# Substitutions in a minibinder against a Nocardioides FliL protein

The target is a flagellar basal body-associated FliL family protein from Nocardioides.

Target sequence: MLVLDPVQINLEGGHYLRIGIALQMTNNVAHAPDGSKALDATIDLFSGLDMADLGKAKERHHLKEELLEHLEHEYHGDVMGVYFTEFVTQ

Starting minibinder: SKEREMAIEIIRTQFKNASRQYGLDDEEYKKIKKALEEAIDSELSEKALKKAIKAIKKLEETFKVDLEDLIEFLKFLLEEMQ

A model of the two together, with the target as the first chain:
Amino acid sequence: MLVLDPVQINLEGGHYLRIGIALQMTNNVAHAPDGSKALDATIDLFSGLDMADLGKAKERHHLKEELLEHLEHEYHGDVMGVYFTEFVTQ
Amino acid sequence: SKEREMAIEIIRTQFKNASRQYGLDDEEYKKIKKALEEAIDSELSEKALKKAIKAIKKLEETFKVDLEDLIEFLKFLLEEMQ
Repeated sequence: MLVLDPVQINLEGGHYLRIGIALQMTNNVAHAPDGSKALDATIDLFSGLDMADLGKAKERHHLKEELLEHLEHEYHGDVMGVYFTEFVTQ
Repeated sequence: SKEREMAIEIIRTQFKNASRQYGLDDEEYKKIKKALEEAIDSELSEKALKKAIKAIKKLEETFKVDLEDLIEFLKFLLEEMQ
């Protein structure tokens, strides 16, 4: 499991998201990879989104699945799951 | 283990954030806190994780709060830490 430091992301309308993620790695991973690609993908995906939509569990599930698809590609199949460790809007 | 310690800190952080976000009162907070502390004290045992998940789902339904991120993380731990 690779746990990334939380980041603050700008949302639409001057709102903010504090988001932390944990990556589930495959059994073939000997060492935790560098997390900067995952942080970049997270910032790209969540920047400018509507805070009200992020309050909906189904929307967060869809965004998590989309993030996982990107990270599976970026990490060459070594990432098999994404979990939110923090998710706070304001 | 190091992974269990990180998982425990994540559980504590998620619960603290949810409690603040929803203004959980002392009784609801205490029930969930007790269930999570039992899971922590058992080093994330299968039995304690299942009990914690059930307690959190009941609170989510009773008080109409959104704790799905914590539930999903606990389910992940149930599969990974066994």

All structures and binding outcomes here are computed predictions, not measurements.

## Helix 4 and the target's helical patch

Problem: Binder Glu68, in helix 4, grazes target Ala57. Is Glu68Phe predicted to bind worse than the starting design?

Solution: Yes, far worse, and no reliable binding arrangement emerges. Trading an acid for a bulky ring probably suits the nearby positive charges of target Arg60 and Lys64 poorly.

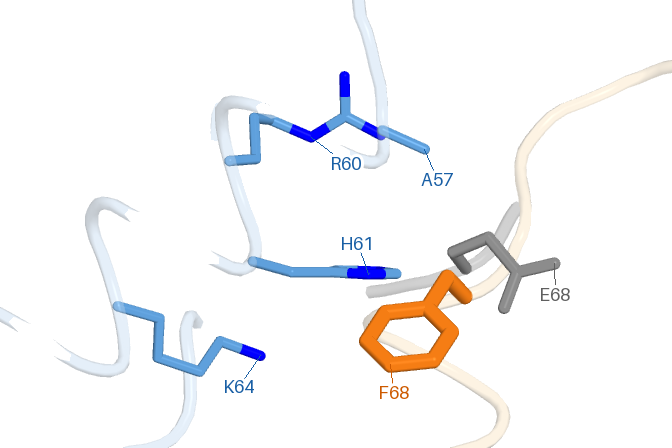
Glu68Phe near target Ala57, Arg60, His61 and Lys64, with the old side chain gray, the new one orange and target residues blue. The close-ups each come from a single predicted structure, whose polar contacts are dashed; the text follows the consensus of the predictions, so the two can differ.

Problem: Binder Asp69 forms a salt bridge with target Arg60 and rests against Phe84. Does Asp69Asn make modelled binding tighter, looser or the same?

Solution: Looser. Asparagine keeps the packing but loses the salt bridge, and binder Thr13 leaves target Glu86. The side chains are similar in shape, so the missing charge is the likely cause.

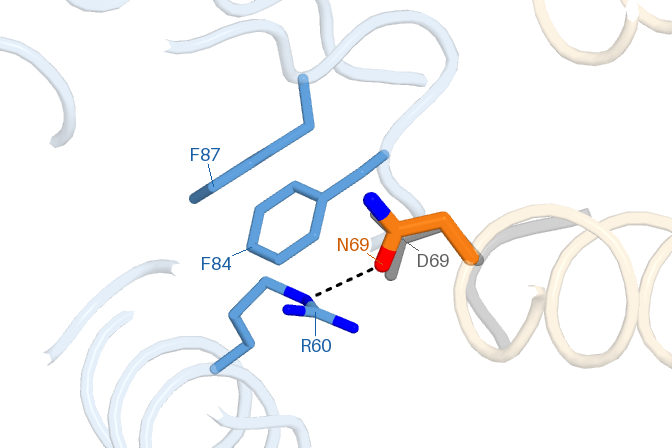
Asp69Asn with target Arg60, Phe84 and Phe87.

Problem: Glu68Asn replaces the binder glutamate that grazes target Ala57. Does it improve predicted binding, or is it a liability?

Solution: It is a liability. Asn68 only brushes target Lys64. Binder Asp69 gains a salt bridge to that lysine, while binder Glu3 loses its hydrogen bond to the target's Met1 backbone. Both replacements at 68 remove an acid, suggesting that charge helps even with little direct contact.

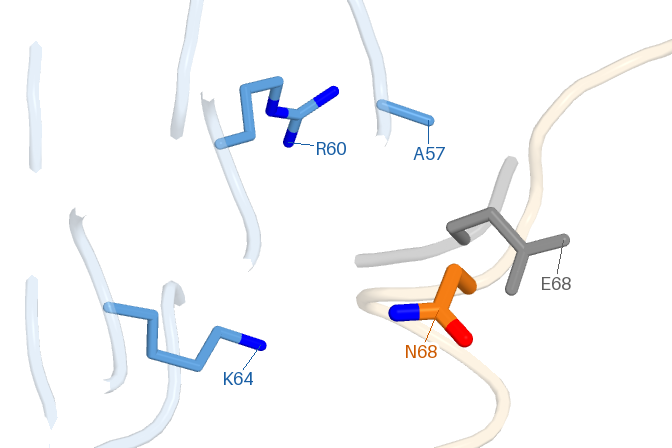
Glu68Asn with target Ala57, Arg60 and Lys64.

Problem: Binder Glu72 forms a salt bridge with target Lys64. Does the candidate carrying Glu72Asp deserve priority?

Solution: Yes, predicted binding rises. Aspartate keeps the bridge and adds a hydrogen bond to target His61, perhaps because the shorter side chain positions its charge better. This candidate becomes the working design.

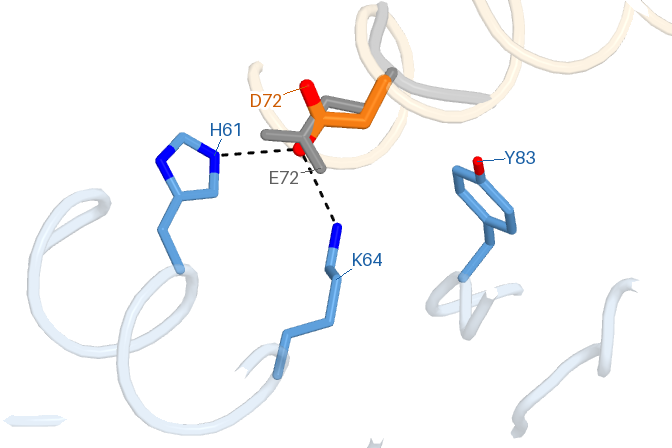
Glu72Asp with target His61, Lys64 and Tyr83.

## The target's strands and helix

Problem: Binder Gln14, in helix 1, hydrogen-bonds to the backbone of target Phe84 and lies against Thr85. Does predicted binding survive Gln14Met intact?

Solution: No, it weakens greatly. Methionine packs against target Tyr83 and Thr85 but gives up the hydrogen bond. Binder Asn17 trades its hydrogen bond with target Glu86 for one to the Thr85 backbone, and binder Ile10 and Thr13 lose packing. These shifts may outweigh the new contact.

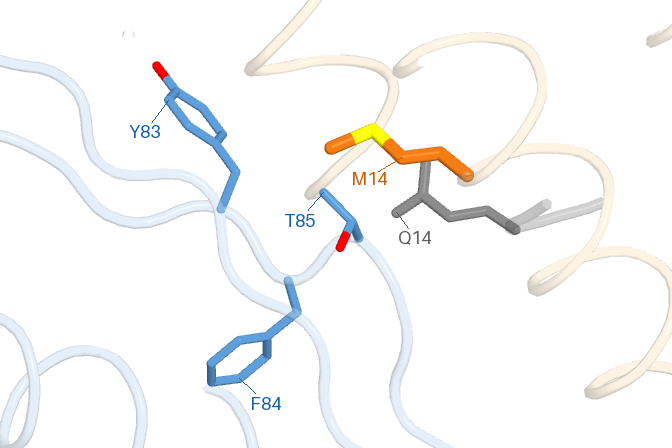
Gln14Met with target Tyr83, Phe84 and Thr85.

Problem: Binder Asp72 engages target His61 and Lys64. Is Asp72Asn expected to bind worse than the working design?

Solution: Yes, much worse, with no dependable placement on the target. Glutamate and aspartate both work here while the neutral amide does not, which points to a need for negative charge.

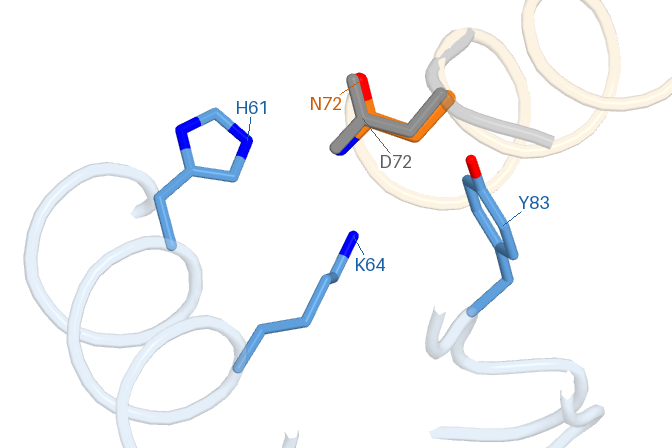
Asp72Asn, laid onto the earlier design's pose, with target His61, Lys64 and Tyr83.

Problem: Binder Asn17, in helix 1, hydrogen-bonds to target Glu86 and touches Val88. What is the predicted verdict on Asn17Ser?

Solution: Tighter. Serine packs against target Glu86 and hydrogen-bonds to the Phe87 backbone. Binder Gln21 gains hydrogen bonds to target Thr89, although binder Asp72 loses its bond to target His61. The smaller residue may let helix 1 settle closer to the strand. Ser17 joins Asp72 in the working design.

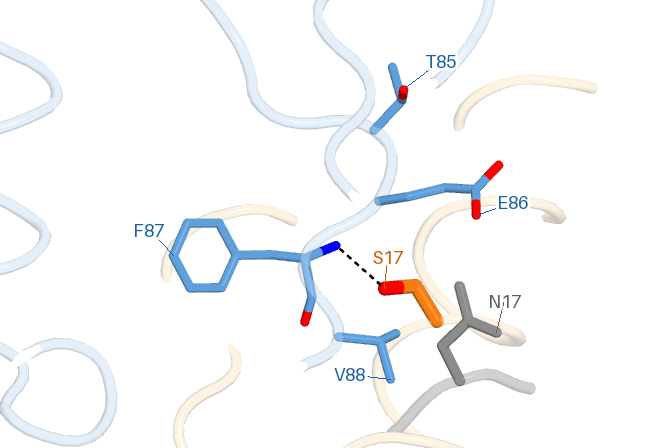
Asn17Ser with target Thr85, Glu86, Phe87 and Val88.

Problem: Binder Thr13 rests on target Thr85 and Glu86. Is Thr13Arg a predicted improvement or a liability?

Solution: Neither; it is about neutral and is not kept. Arginine only skims target Val3 and Thr85, forming no salt bridge with Glu86. Binder Arg20 no longer sits close to the like-charged target Arg18, possibly offsetting the lost packing.

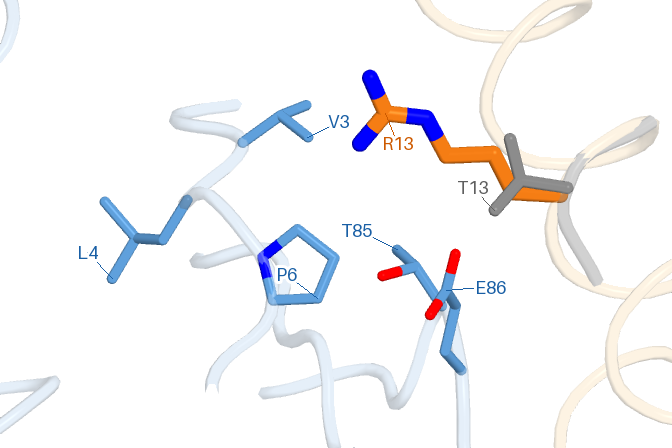
Thr13Arg with target Val3, Leu4, Pro6, Thr85 and Glu86.

## Around target Tyr83, Phe84 and Thr85

Problem: Binder Phe73, in helix 4, packs against target Met1 and Tyr83. Should Phe73Glu be prioritized?

Solution: No, predicted binding falls sharply, and the complex has no trustworthy arrangement. Glutamate probably puts a charge where these largely nonpolar side chains need a hydrophobic partner.

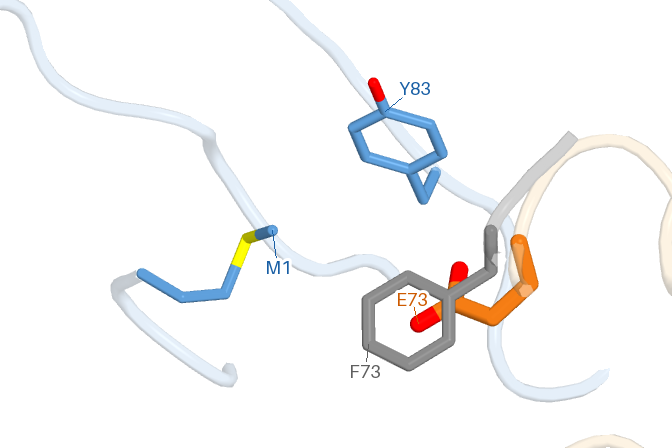
Phe73Glu, laid onto the earlier design's pose, with target Met1 and Tyr83.

Problem: Binder Asp69 now pairs with target Lys64 and touches Phe84. Does modelled binding hold up under Asp69Trp?

Solution: No, it weakens greatly. Tryptophan spreads across target Phe84 through Phe87, and binder Gln14 gains a backbone hydrogen bond with target Thr85, but the salt bridge disappears. Broader contact apparently cannot replace the charge.

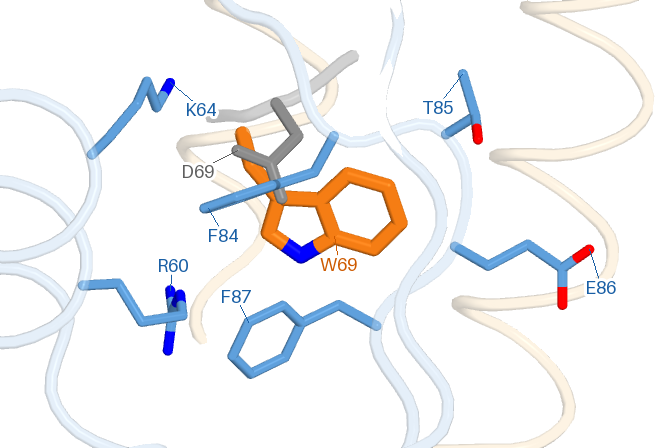
Asp69Trp with target Arg60, Lys64 and Phe84 through Phe87.

Problem: Binder Ile10, in helix 1, nestles against target Val3 and Thr85. Is Ile10Tyr predicted to bind worse than the working design?

Solution: Yes, far worse, and its position on the target becomes uncertain. Tyrosine may be too large for the space isoleucine fills.

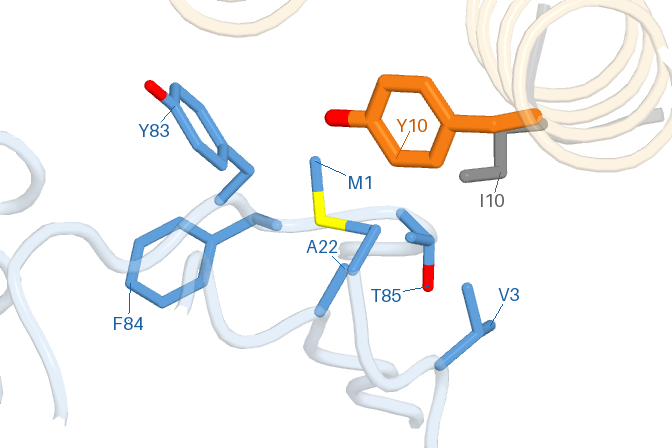
Ile10Tyr with target Met1, Val3, Ala22, Tyr83, Phe84 and Thr85.

Problem: Binder Gln14 still hydrogen-bonds to the target's Phe84 backbone and touches Thr85. With Ser17 in the binder, does Gln14Met make predicted binding tighter, looser or the same?

Solution: Tighter, and Met14 enters the working design. It again packs against target Tyr83 and Thr85, and binder Ile10 again leaves Thr85. This time binder Asp69 hydrogen-bonds to the target's Phe84 backbone, and binder Asp66 touches target Ala57. Only position 17 differs from the earlier Gln14Met candidate, so serine seems to permit a fit that asparagine does not.

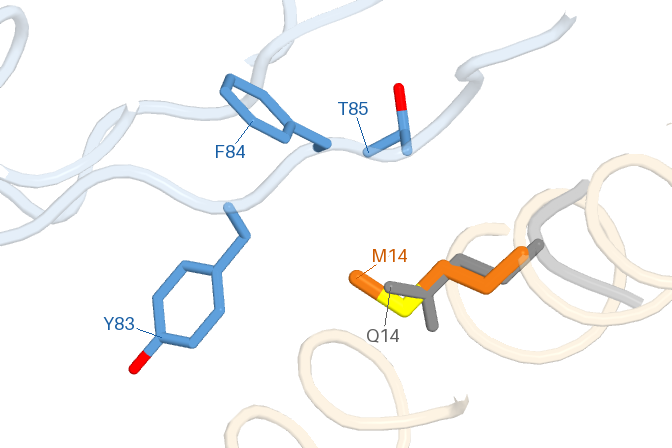
Gln14Met with target Tyr83, Phe84 and Thr85.

Problem: Binder Asp69 forms a salt bridge with target Lys64, packs against Phe84 and hydrogen-bonds to its backbone. Does Asp69Asn help or hurt predicted binding here?

Solution: It hurts. Asparagine keeps the packing, but the salt bridge becomes an ordinary hydrogen bond and the backbone bond is lost. Binder Asp66 also leaves target Ala57. Charge again appears important at 69.

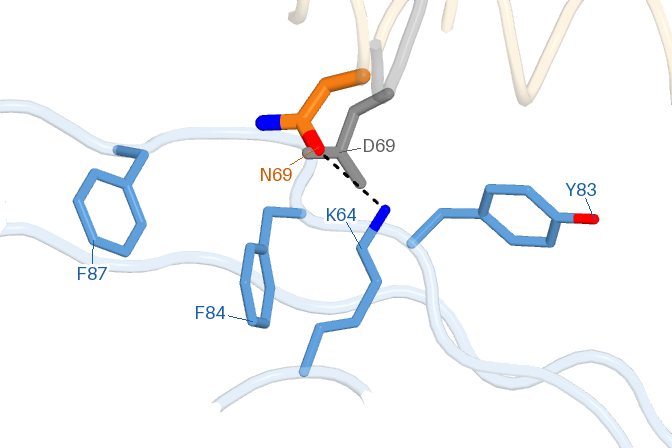
Asp69Asn with target Lys64, Tyr83, Phe84 and Phe87.

## Along helices 1, 3 and 4

Problem: Binder Ser17 touches target Glu86 and hydrogen-bonds to the Phe87 backbone. Is Ser17Tyr worth prioritizing?

Solution: No, expected binding drops steeply. Tyrosine lies against target Glu86 and Val88 but loses the backbone bond. Its ring probably prevents the close approach that serine allows.

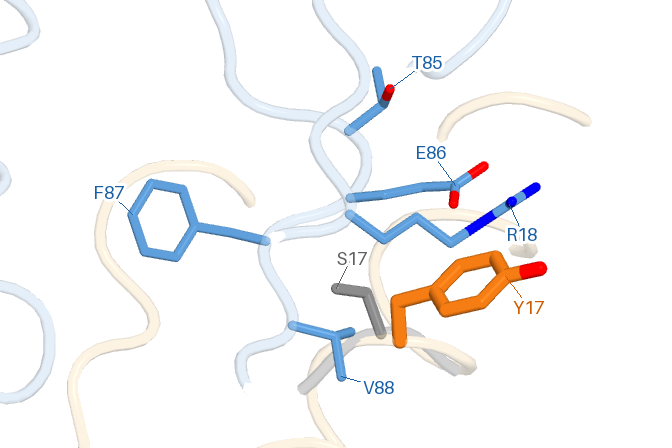
Ser17Tyr with target Arg18 and Thr85 through Val88.

Problem: Binder Glu61, in helix 3, makes no consistent contact with the target. Does predicted binding survive Glu61Lys?

Solution: Yes, essentially intact. Lysine makes no lasting contact either, so the charge reversal is probably too remote to matter. The working design keeps Glu61.

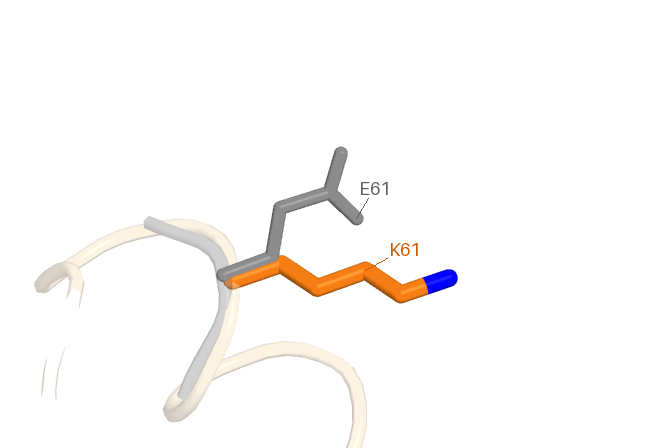
Glu61Lys, with no target residue close enough to be drawn.

Problem: Binder Glu80, in helix 4, hydrogen-bonds to target Gln24 in the starting design but has no steady partner now. Is Glu80Lys predicted to bind worse?

Solution: No, about the same, and it is not kept. Lysine also finds no regular partner, suggesting that this position now contributes little.

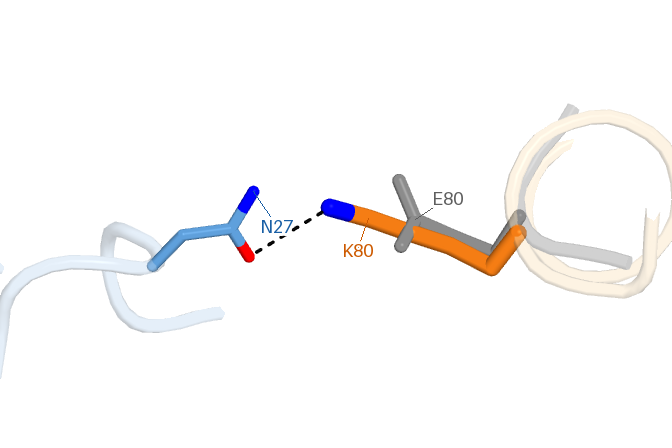
Glu80Lys with target Asn27.

Problem: Binder Met14 packs against target Tyr83 and Thr85. What is the predicted verdict on Met14Leu?

Solution: Much looser. Leucine keeps target Thr85 but misses Tyr83. Binder Ile10 regains target Thr85, but binder Ser17 loses its packing on target Glu86, and binder Asp69 its bond to the target's Phe84 backbone. Methionine's longer, unbranched shape probably matters more than hydrophobicity alone.

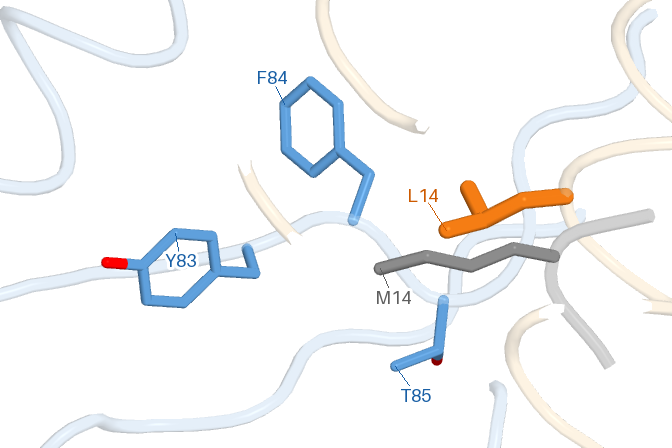
Met14Leu with target Tyr83, Phe84 and Thr85.

## What the target wants

The best design carries Gln14Met, Asn17Ser and Glu72Asp. It is predicted to bind far better than the start, with a confidently modelled interface.

Final sequence: SKEREMAIEIIRTMFKSASRQYGLDDEEYKKIKKALEEAIDSELSEKALKKAIKAIKKLEETFKVDLEDLIDFLKFLLEEMQ

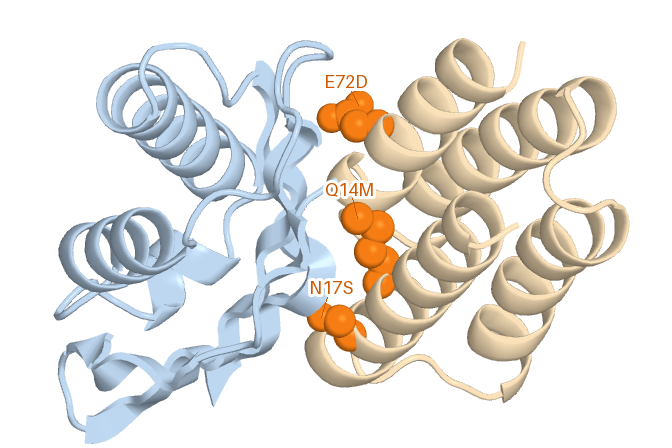
The final complex, with the target pale blue, the binder pale orange and side chains that differ from the start as orange spheres.

The predictions favor acids facing the target's helix. Binder Asp66 pairs with target Arg60, binder Glu68 hydrogen-bonds to target His61, and binder Asp69 pairs with target Lys64. Aspartate is also favored at 72, although in the final model it packs against target Tyr83 without a salt bridge.

Against target Met1, Val3, Tyr83 and Thr85, they favor well-fitted hydrophobic side chains: binder Ile10, Met14 and Phe73, joined by the untested Met6 and Phe76. Along target Glu86 to Thr89, they favor a small serine at binder position 17, with binder Gln21 hydrogen-bonding further along. Met14 helps only once Ser17 is present.

Binder positions 13, 61 and 80 tolerate the substitutions tried. The predictions argue against removing the charge at 68, 69 or 72, introducing an acid at 73, using leucine at 14, or placing bulky rings at 10, 17, 68 or 69.